A loop tyrosine stands out beside the strands that form this binding site on small ribosomal subunit protein bS6 from Erysipelotrichaceae. The binder is a helical miniprotein of 82 residues. All structures and binding effects here are computed predictions, with no experimental measurements behind them.

Target sequence: MNKYELMYIVNVNLDDAETAETIERMHAILTDNGATIDKVDEWGLREFAYEINFQKQGYYVVTTFTSGPEAVSEFRRLARINKRLVRHMIVRLDREN

Starting binder: PSLAEEMEEQMQRVERVIERGEEVGERFGLDEVHRINRRMMRILIAVLLLPGSEERKRREFEALKRELTRLADRVEEILAEQ

The two are predicted to dock like this:
Amino acid sequence: MNKYELMYIVNVNLDDAETAETIERMHAILTDNGATIDKVDEWGLREFAYEINFQKQGYYVVTTFTSGPEAVSEFRRLARINKRLVRHMIVRLDREN
Amino acid sequence: PSLAEEMEEQMQRVERVIERGEEVGERFGLDEVHRINRRMMRILIAVLLLPGSEERKRREFEALKRELTRLADRVEEILAEQ
Repeated sequence: MNKYELMYIVNVNLDDAETAETIERMHAILTDNGATIDKVDEWGLREFAYEINFQKQGYYVVTTFTSGPEAVSEFRRLARINKRLVRHMIVRLDREN
Repeated sequence: PSLAEEMEEQMQRVERVIERGEEVGERFGLDEVHRINRRMMRILIAVLLLPGSEERKRREFEALKRELTRLADRVEEILAEQ
């Protein structure tokens, strides 16, 4: 089991309900695959320093979770094909050993 | 490509280096690769959200890119010995 930090950016072309649904669904991928969510930090709408794909804003979520490798792999697989996400990144945090 | 796009490319490269390092096992220092990945994520967040000194951000990115290249070369050297 390792601790991870996930950052993802939700497309702002969605309404509030679609954004909330997307956030719930992305976190469910983690928990359905054995992860424990340690912290969710919704940074909300943020302007990019420059345009990404003709967009100037995104909705940022930073989630810390603890899991084995299966949750990370499944999250990456599904996030890659999710048109509602602009970006996602997962990093492993320090190990206890 | 923008600095952000270059950094995302290098983070994908990190994932490949991690996979190759897992094949090697303890002969390869995966903890350093994870440290580079965490630092790259922090710089990417700064690039996306904080206007300002792009020169400093690029300098730090180029240093991390050089470290990653050295580790990528090292893991392949170890694997070639197999």

## Round 1: positions 15 and 31

The binder mutations are glutamate 15 to alanine in helix 1 and aspartate 31 to leucine in helix 2. The original acids form salt bridges with target Arg76 and Arg92, respectively. The variant ranks far lower than the start and has no reliable pose, plausibly because charge pairing is lost.

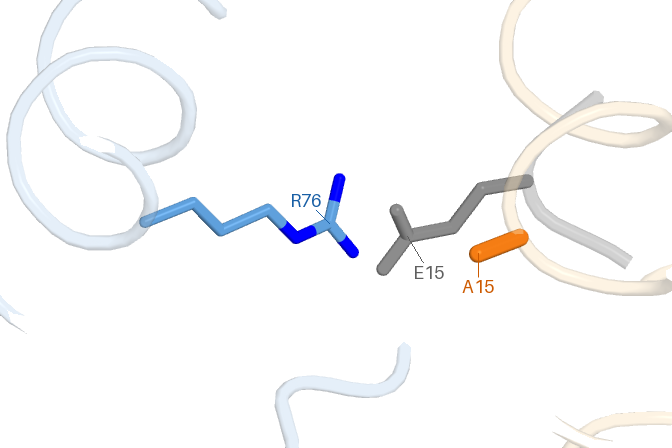
Glutamate 15 to alanine on the earlier pose near target Arg76, with the old side chain gray, the new orange and target residues blue. The close-ups each come from a single predicted structure, whose polar contacts are dashed; the text follows the consensus of the predictions, so the two can differ.

## Round 2: positions 4 and 37

Alanine 4 to glutamate in helix 1 accompanies asparagine 37 to glutamine in helix 2. The old residues rest against target Tyr50 and Val91, respectively. The predicted effect is positive, and both mutations carry forward.

Binder Glu4 keeps its contact, while Gln37 only grazes its partner. The pose shifts: binder Met7 meets target Ala49 and Tyr50, and binder Glu8 hydrogen-bonds to that tyrosine. Engaging this loop may outweigh packing lost at target Arg76, Arg87 and Met89.

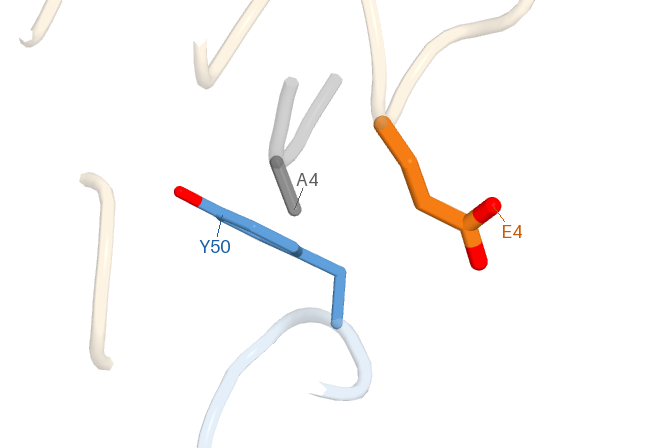
Alanine 4 to glutamate beside target Tyr50, with the old binder overlaid on the new pose.

## Round 3: positions 7 and 44

Methionine 7 to tyrosine alters a contact with target Ala49 and Tyr50, and leucine 44 to serine alters one with target Met89. The pair ranks far below the best design so far, without a dependable pose. Crowding at the loop or lost hydrophobic cover could be responsible.

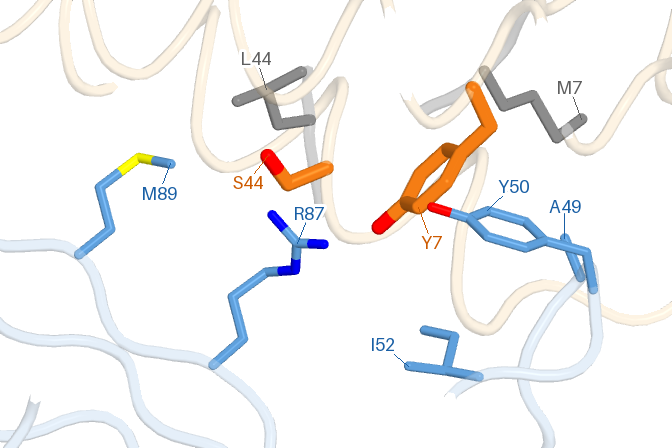
Methionine 7 to tyrosine and leucine 44 to serine on the earlier pose, near target Tyr50 and Met89.

## Round 4: positions 8 and 15

Glutamate 8 to arginine and glutamate 15 to arginine reverse charges that pair with target Arg87. This is predicted to weaken binding. Both bridges vanish, leaving binder Arg8 brushing target Tyr50 and binder Arg15 against target Met89. The target's arginine probably favors acidic neighbors.

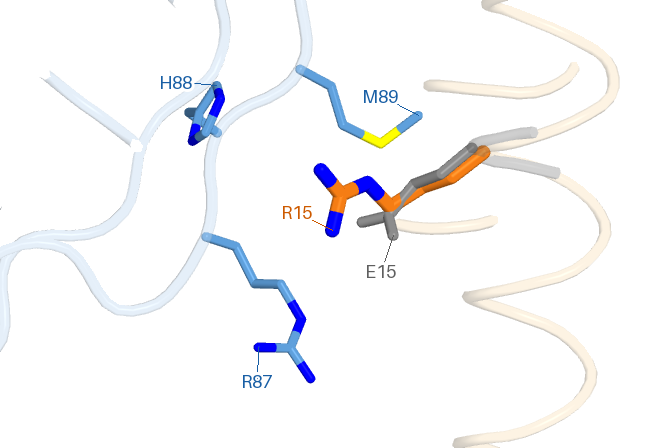
Glutamate 15 to arginine near target Arg87, His88 and Met89.

## Round 5: positions 7 and 48

Methionine 7 to leucine joins leucine 48 to phenylalanine. Both old residues touch target Tyr50, and binder Leu48, late in helix 2, shares a backbone hydrogen bond with target Ala49. The predicted effect is strongly negative, and placement becomes uncertain. Both replacements are hydrophobic, suggesting a problem of shape.

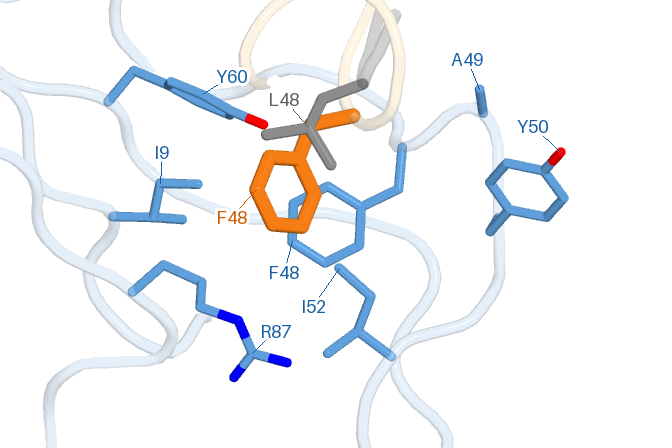
Leucine 48 to phenylalanine near target Phe48, Ala49 and Tyr50.

## Round 6: position 41

Methionine 41 to lysine changes a helix 2 residue lying across target Glu5, Met89 and Val91. It ranks far lower, with no convincing pose. In this background, putting a charge on a partly hydrophobic surface may cost too much.

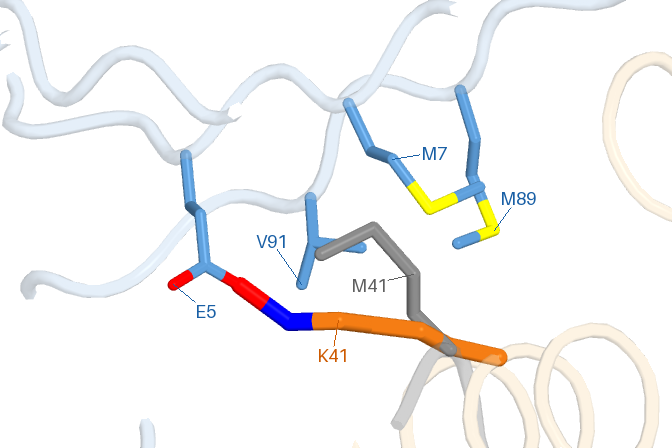
Methionine 41 to lysine near target Glu5, Met89 and Val91.

## Round 7: positions 44 and 48

Leucine 44 to methionine and leucine 48 to tyrosine alter contacts with target Met89 and the Tyr50 loop, respectively. They are predicted to weaken binding greatly, and no clear pose emerges. Longer side chains may fit poorly, though neither mutation is isolated.

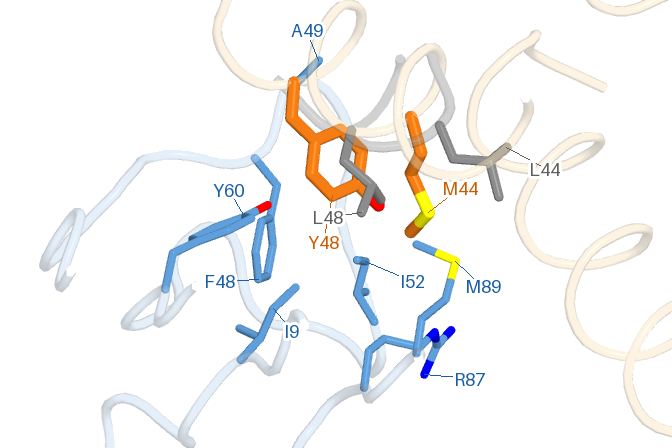
Leucine 44 to methionine and leucine 48 to tyrosine near target Ala49 and Met89.

## Round 8: positions 4 and 48

Glutamate 4 to tyrosine and leucine 48 to valine replace residues that both lean on target Tyr50. The design ranks much lower and cannot be placed reliably. Added bulk at one position or shorter reach at the other could disturb the loop's fit.

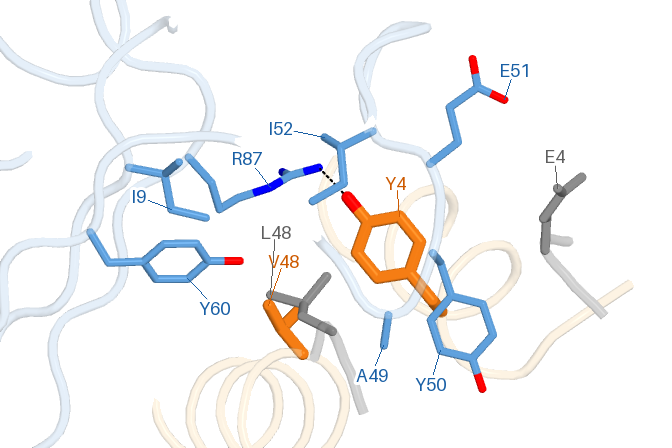
Glutamate 4 to tyrosine and leucine 48 to valine around target Tyr50.

## Round 9: positions 41 and 49

Methionine 41 to lysine returns, opposite target Glu5, Met89 and Val91, together with leucine 49 to glutamine. That leucine contacts target Trp43, Arg46 and Tyr60. The pair is predicted to strengthen binding and gives the best design so far.

Binder Lys41 bridges to target Glu5 while keeping the hydrophobic contacts, and binder Gln49 only skims the surface. Binder Asp31 and Arg38 gain polar contacts with target Arg92. Since lysine alone ranks far lower, Gln49 makes the difference, perhaps by letting the helix settle where lysine can pair its charge.

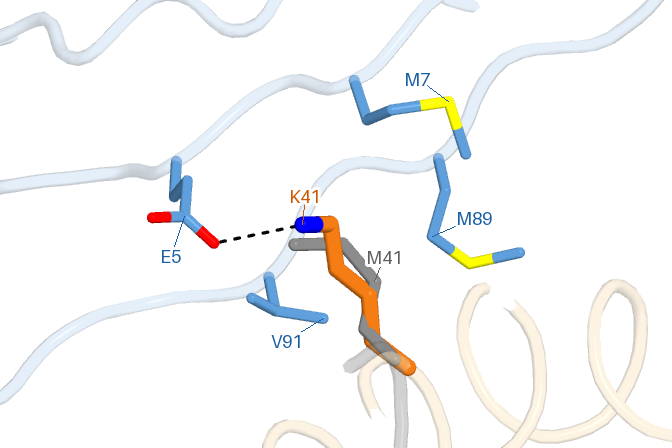
Methionine 41 to lysine beside target Glu5, Met7, Met89 and Val91.

## Round 10: positions 15 and 47

Glutamate 15 to tryptophan replaces a partner of target Arg87, and valine 47 to phenylalanine enlarges a residue grazing target Ala49. The predicted effect is large and negative. Binder Trp15 lies against target His88 and Met89, while binder Phe47 gains nothing. The new packing probably cannot repay the lost salt bridge.

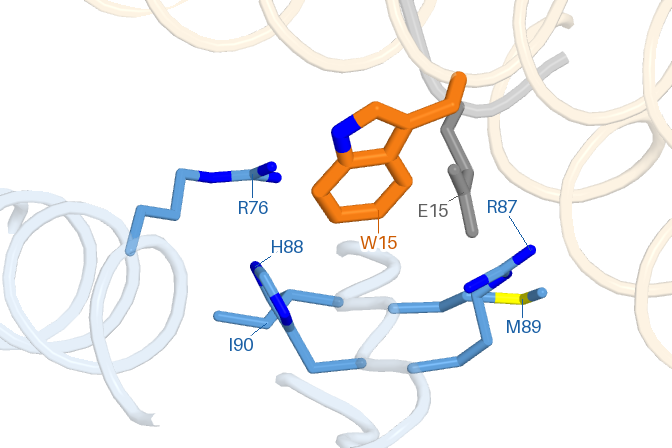
Glutamate 15 to tryptophan near target Arg87, His88 and Met89.

## Round 11: position 48

Leucine 48 to isoleucine moves the branch in a side chain touching target Tyr50. It ranks lower. The backbone bond to target Ala49 survives, but packing moves to target Phe48 and Ile52. Leucine's particular shape seems to suit this loop.

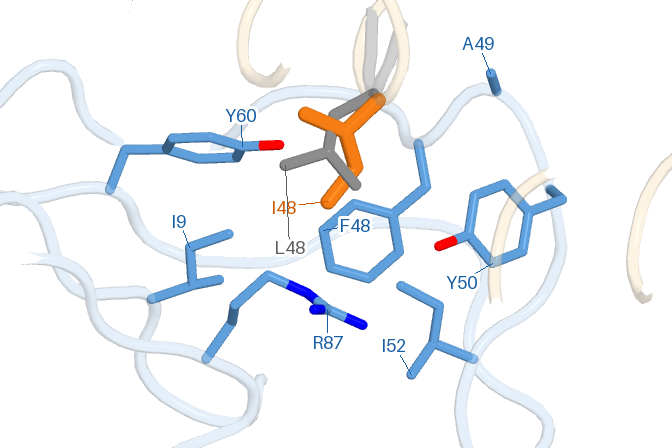
Leucine 48 to isoleucine among target Phe48, Ala49, Tyr50 and Ile52.

## Round 12: positions 8 and 57

Glutamate 8 to glycine removes a link to target Tyr50 and Arg87. Lysine 57 to histidine, in helix 3, replaces a hydrogen-bond donor to the backbone of target Ala49. Predicted binding weakens sharply, leaving no trustworthy pose. Lost polar contacts or glycine's flexibility within a helix could explain it.

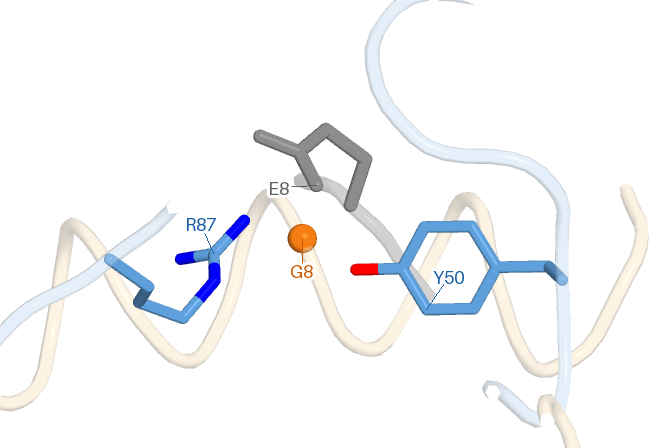
Glutamate 8 to glycine on the earlier pose, near target Tyr50 and Arg87.

## Round 13: position 37

Glutamine 37 to asparagine restores the starting residue at a marginal contact with target Val91. This ranks far higher and is kept. The asparagine's own contact is equally faint, so it does not explain the gain. The effect may be indirect: binder Glu22 now meets target Val91 and hydrogen-bonds to the Arg92 backbone, while binder Ile18 leaves target Met89.

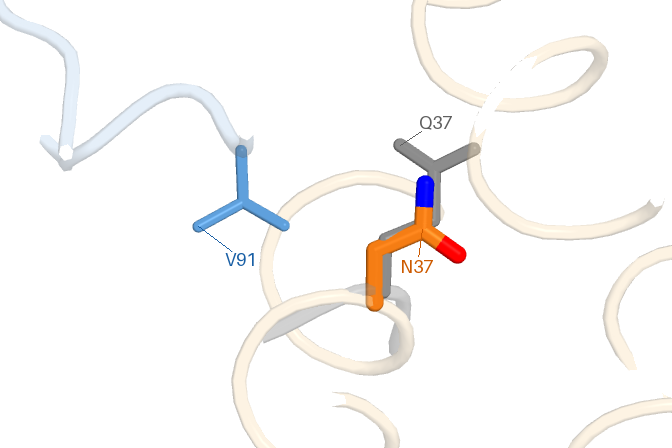
Glutamine 37 to asparagine beside target Val91.

## Round 14: position 26

Glutamate 26 to arginine changes a helix 1 residue that hydrogen-bonds to target Asn2 and Tyr4 and bridges to Arg92. Predicted binding is essentially unchanged, and the mutation is not kept. Binder Arg26 touches target Pro69, close to the like charge of Arg76. A new bridge from binder Glu22 to target Arg76 may offset the losses.

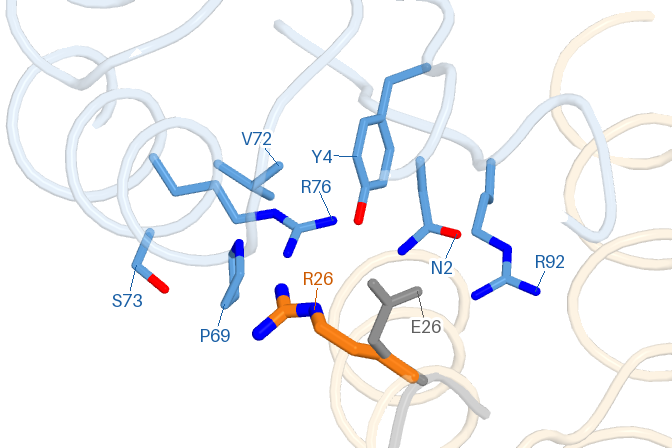
Glutamate 26 to arginine near target Pro69, Arg76 and Arg92.

## Round 15: positions 22 and 45

Glutamate 22 to aspartate shortens a residue touching target Val91 and Arg92, and isoleucine 45 to valine trims one touching target Met7 and Trp43. The variant ranks far lower. Binder Asp22 has no stable contact, and Val45 scarcely reaches target Met7. Lost reach at either position is a plausible cause.

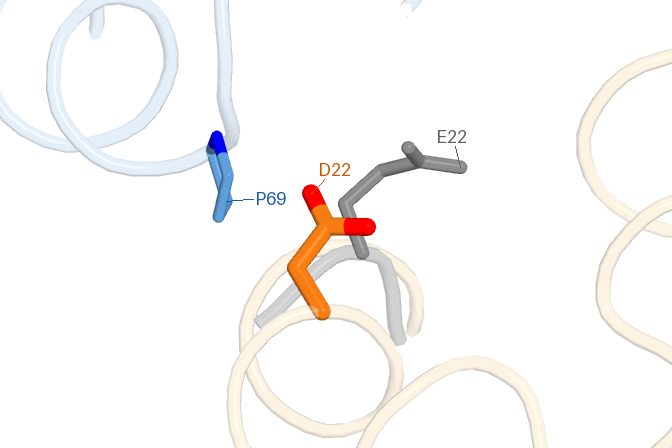
Glutamate 22 to aspartate with target Pro69, the old binder overlaid on the new pose.

## Round 16: positions 26 and 50

Glutamate 26 to arginine again replaces the partner of target Asn2, Tyr4 and Arg92. With it comes leucine 50 to alanine, in a binder loop grazing target Ala49. The predicted effect is strongly negative. Binder Arg26 meets target Pro69, while binder Leu48 and Lys57 lose packing against target Arg87 and Ala49, respectively. Comparison with round 14 implicates the new alanine, although its own faint contact is unchanged.

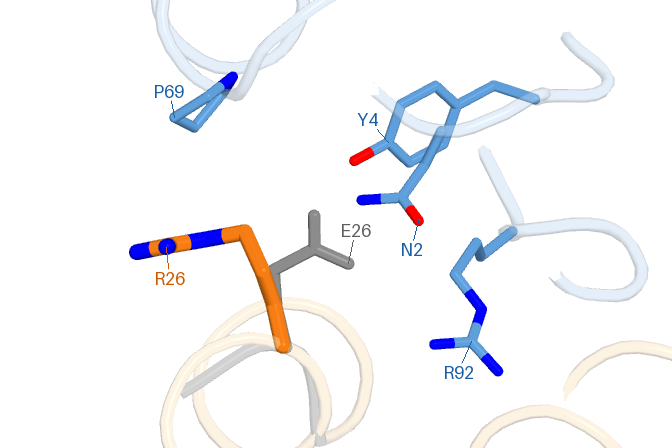
Glutamate 26 to arginine near target Asn2, Tyr4, Pro69 and Arg92.

## Round 17: position 8

Glutamate 8 to tryptophan replaces the acid linking target Tyr50 and Arg87. It is predicted to weaken binding greatly. The ring spreads over target Met7, Ile9, Arg87, His88 and Met89, but the pose shifts and binder Glu4 and Met7 leave target Tyr50. As with glycine here, losing the polar anchor probably matters.

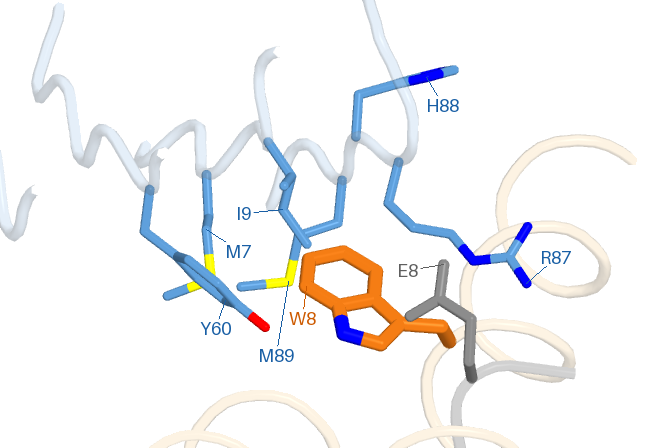
Glutamate 8 to tryptophan near target Ile9, Arg87 and Met89, with the old binder overlaid on the new pose.

## Round 18: position 22

Glutamate 22 to alanine cuts back the contact with target Val91 and Arg92. The ranking holds about level, and glutamate stays. Binder Ala22 merely brushes target Arg76, while binder Glu26 gains packing against target Tyr4. This tolerance points toward binder Val45 as the problem in round 15, though aspartate could carry its own penalty.

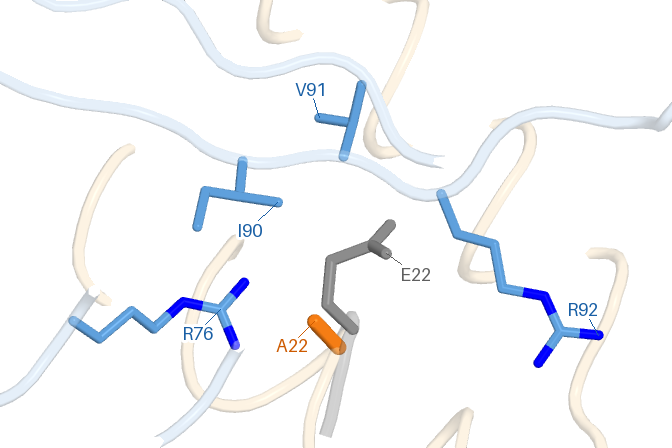
Glutamate 22 to alanine near target Arg76, Val91 and Arg92.

## Round 19: positions 38 and 50

Arginine 38 to tyrosine comes with leucine 50 to phenylalanine. The helix 2 arginine touches target Val91 and Leu93, hydrogen-bonds to the Arg92 backbone and bridges to Asp94, while the leucine grazes target Ala49. The pair ranks far lower. Binder Tyr38 retains only target Val91, and binder Phe50 remains peripheral. Losing the arginine's polar contacts is a likely cause, but the loop mutation may contribute.

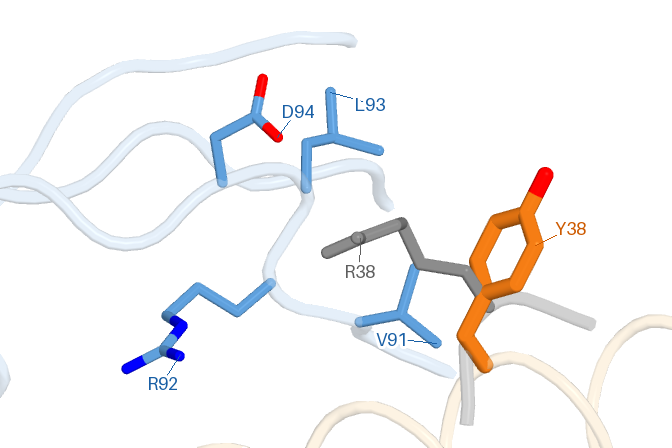
Arginine 38 to tyrosine near target Val91, Arg92, Leu93 and Asp94.

## What the predictions favor

The best design comes from round 13 and ranks far higher than the start. It carries alanine 4 to glutamate, methionine 41 to lysine and leucine 49 to glutamine.

Final binder: PSLEEEMEEQMQRVERVIERGEEVGERFGLDEVHRINRRMKRILIAVLQLPGSEERKRREFEALKRELTRLADRVEEILAEQ

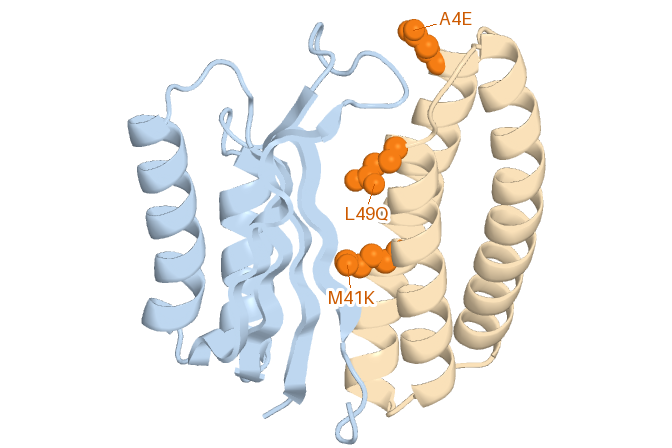
The final complex, with the target pale blue, the binder pale orange and side chains that differ from the start as orange spheres.

The predictions favor an acidic face on binder helix 1, with Glu8 and Glu15 paired to target Arg87. The target's Tyr50 loop is held by binder Glu4, Met7, Glu8 and Leu48, with binder Leu48 and Lys57 hydrogen-bonding to the backbone of target Ala49.

Along helix 2, they favor hydrophobic Leu44 and Ile45 over target Met89, Met7 and Trp43. Beside these, binder Arg38 and Lys41 supply positive charges for target Asp94 and Glu5, with lysine favored only alongside binder Gln49. Asparagine is preferred to glutamine at binder position 37, while positions 22 and 26 show some tolerance.

The changes to avoid are removing the acids that face target Arg87, reshaping binder Leu48, and shortening the hydrophobic side chains over the target's strands or at binder position 50. Every variant that adds an aromatic ring also ranks far lower, although much of this evidence comes from paired mutations.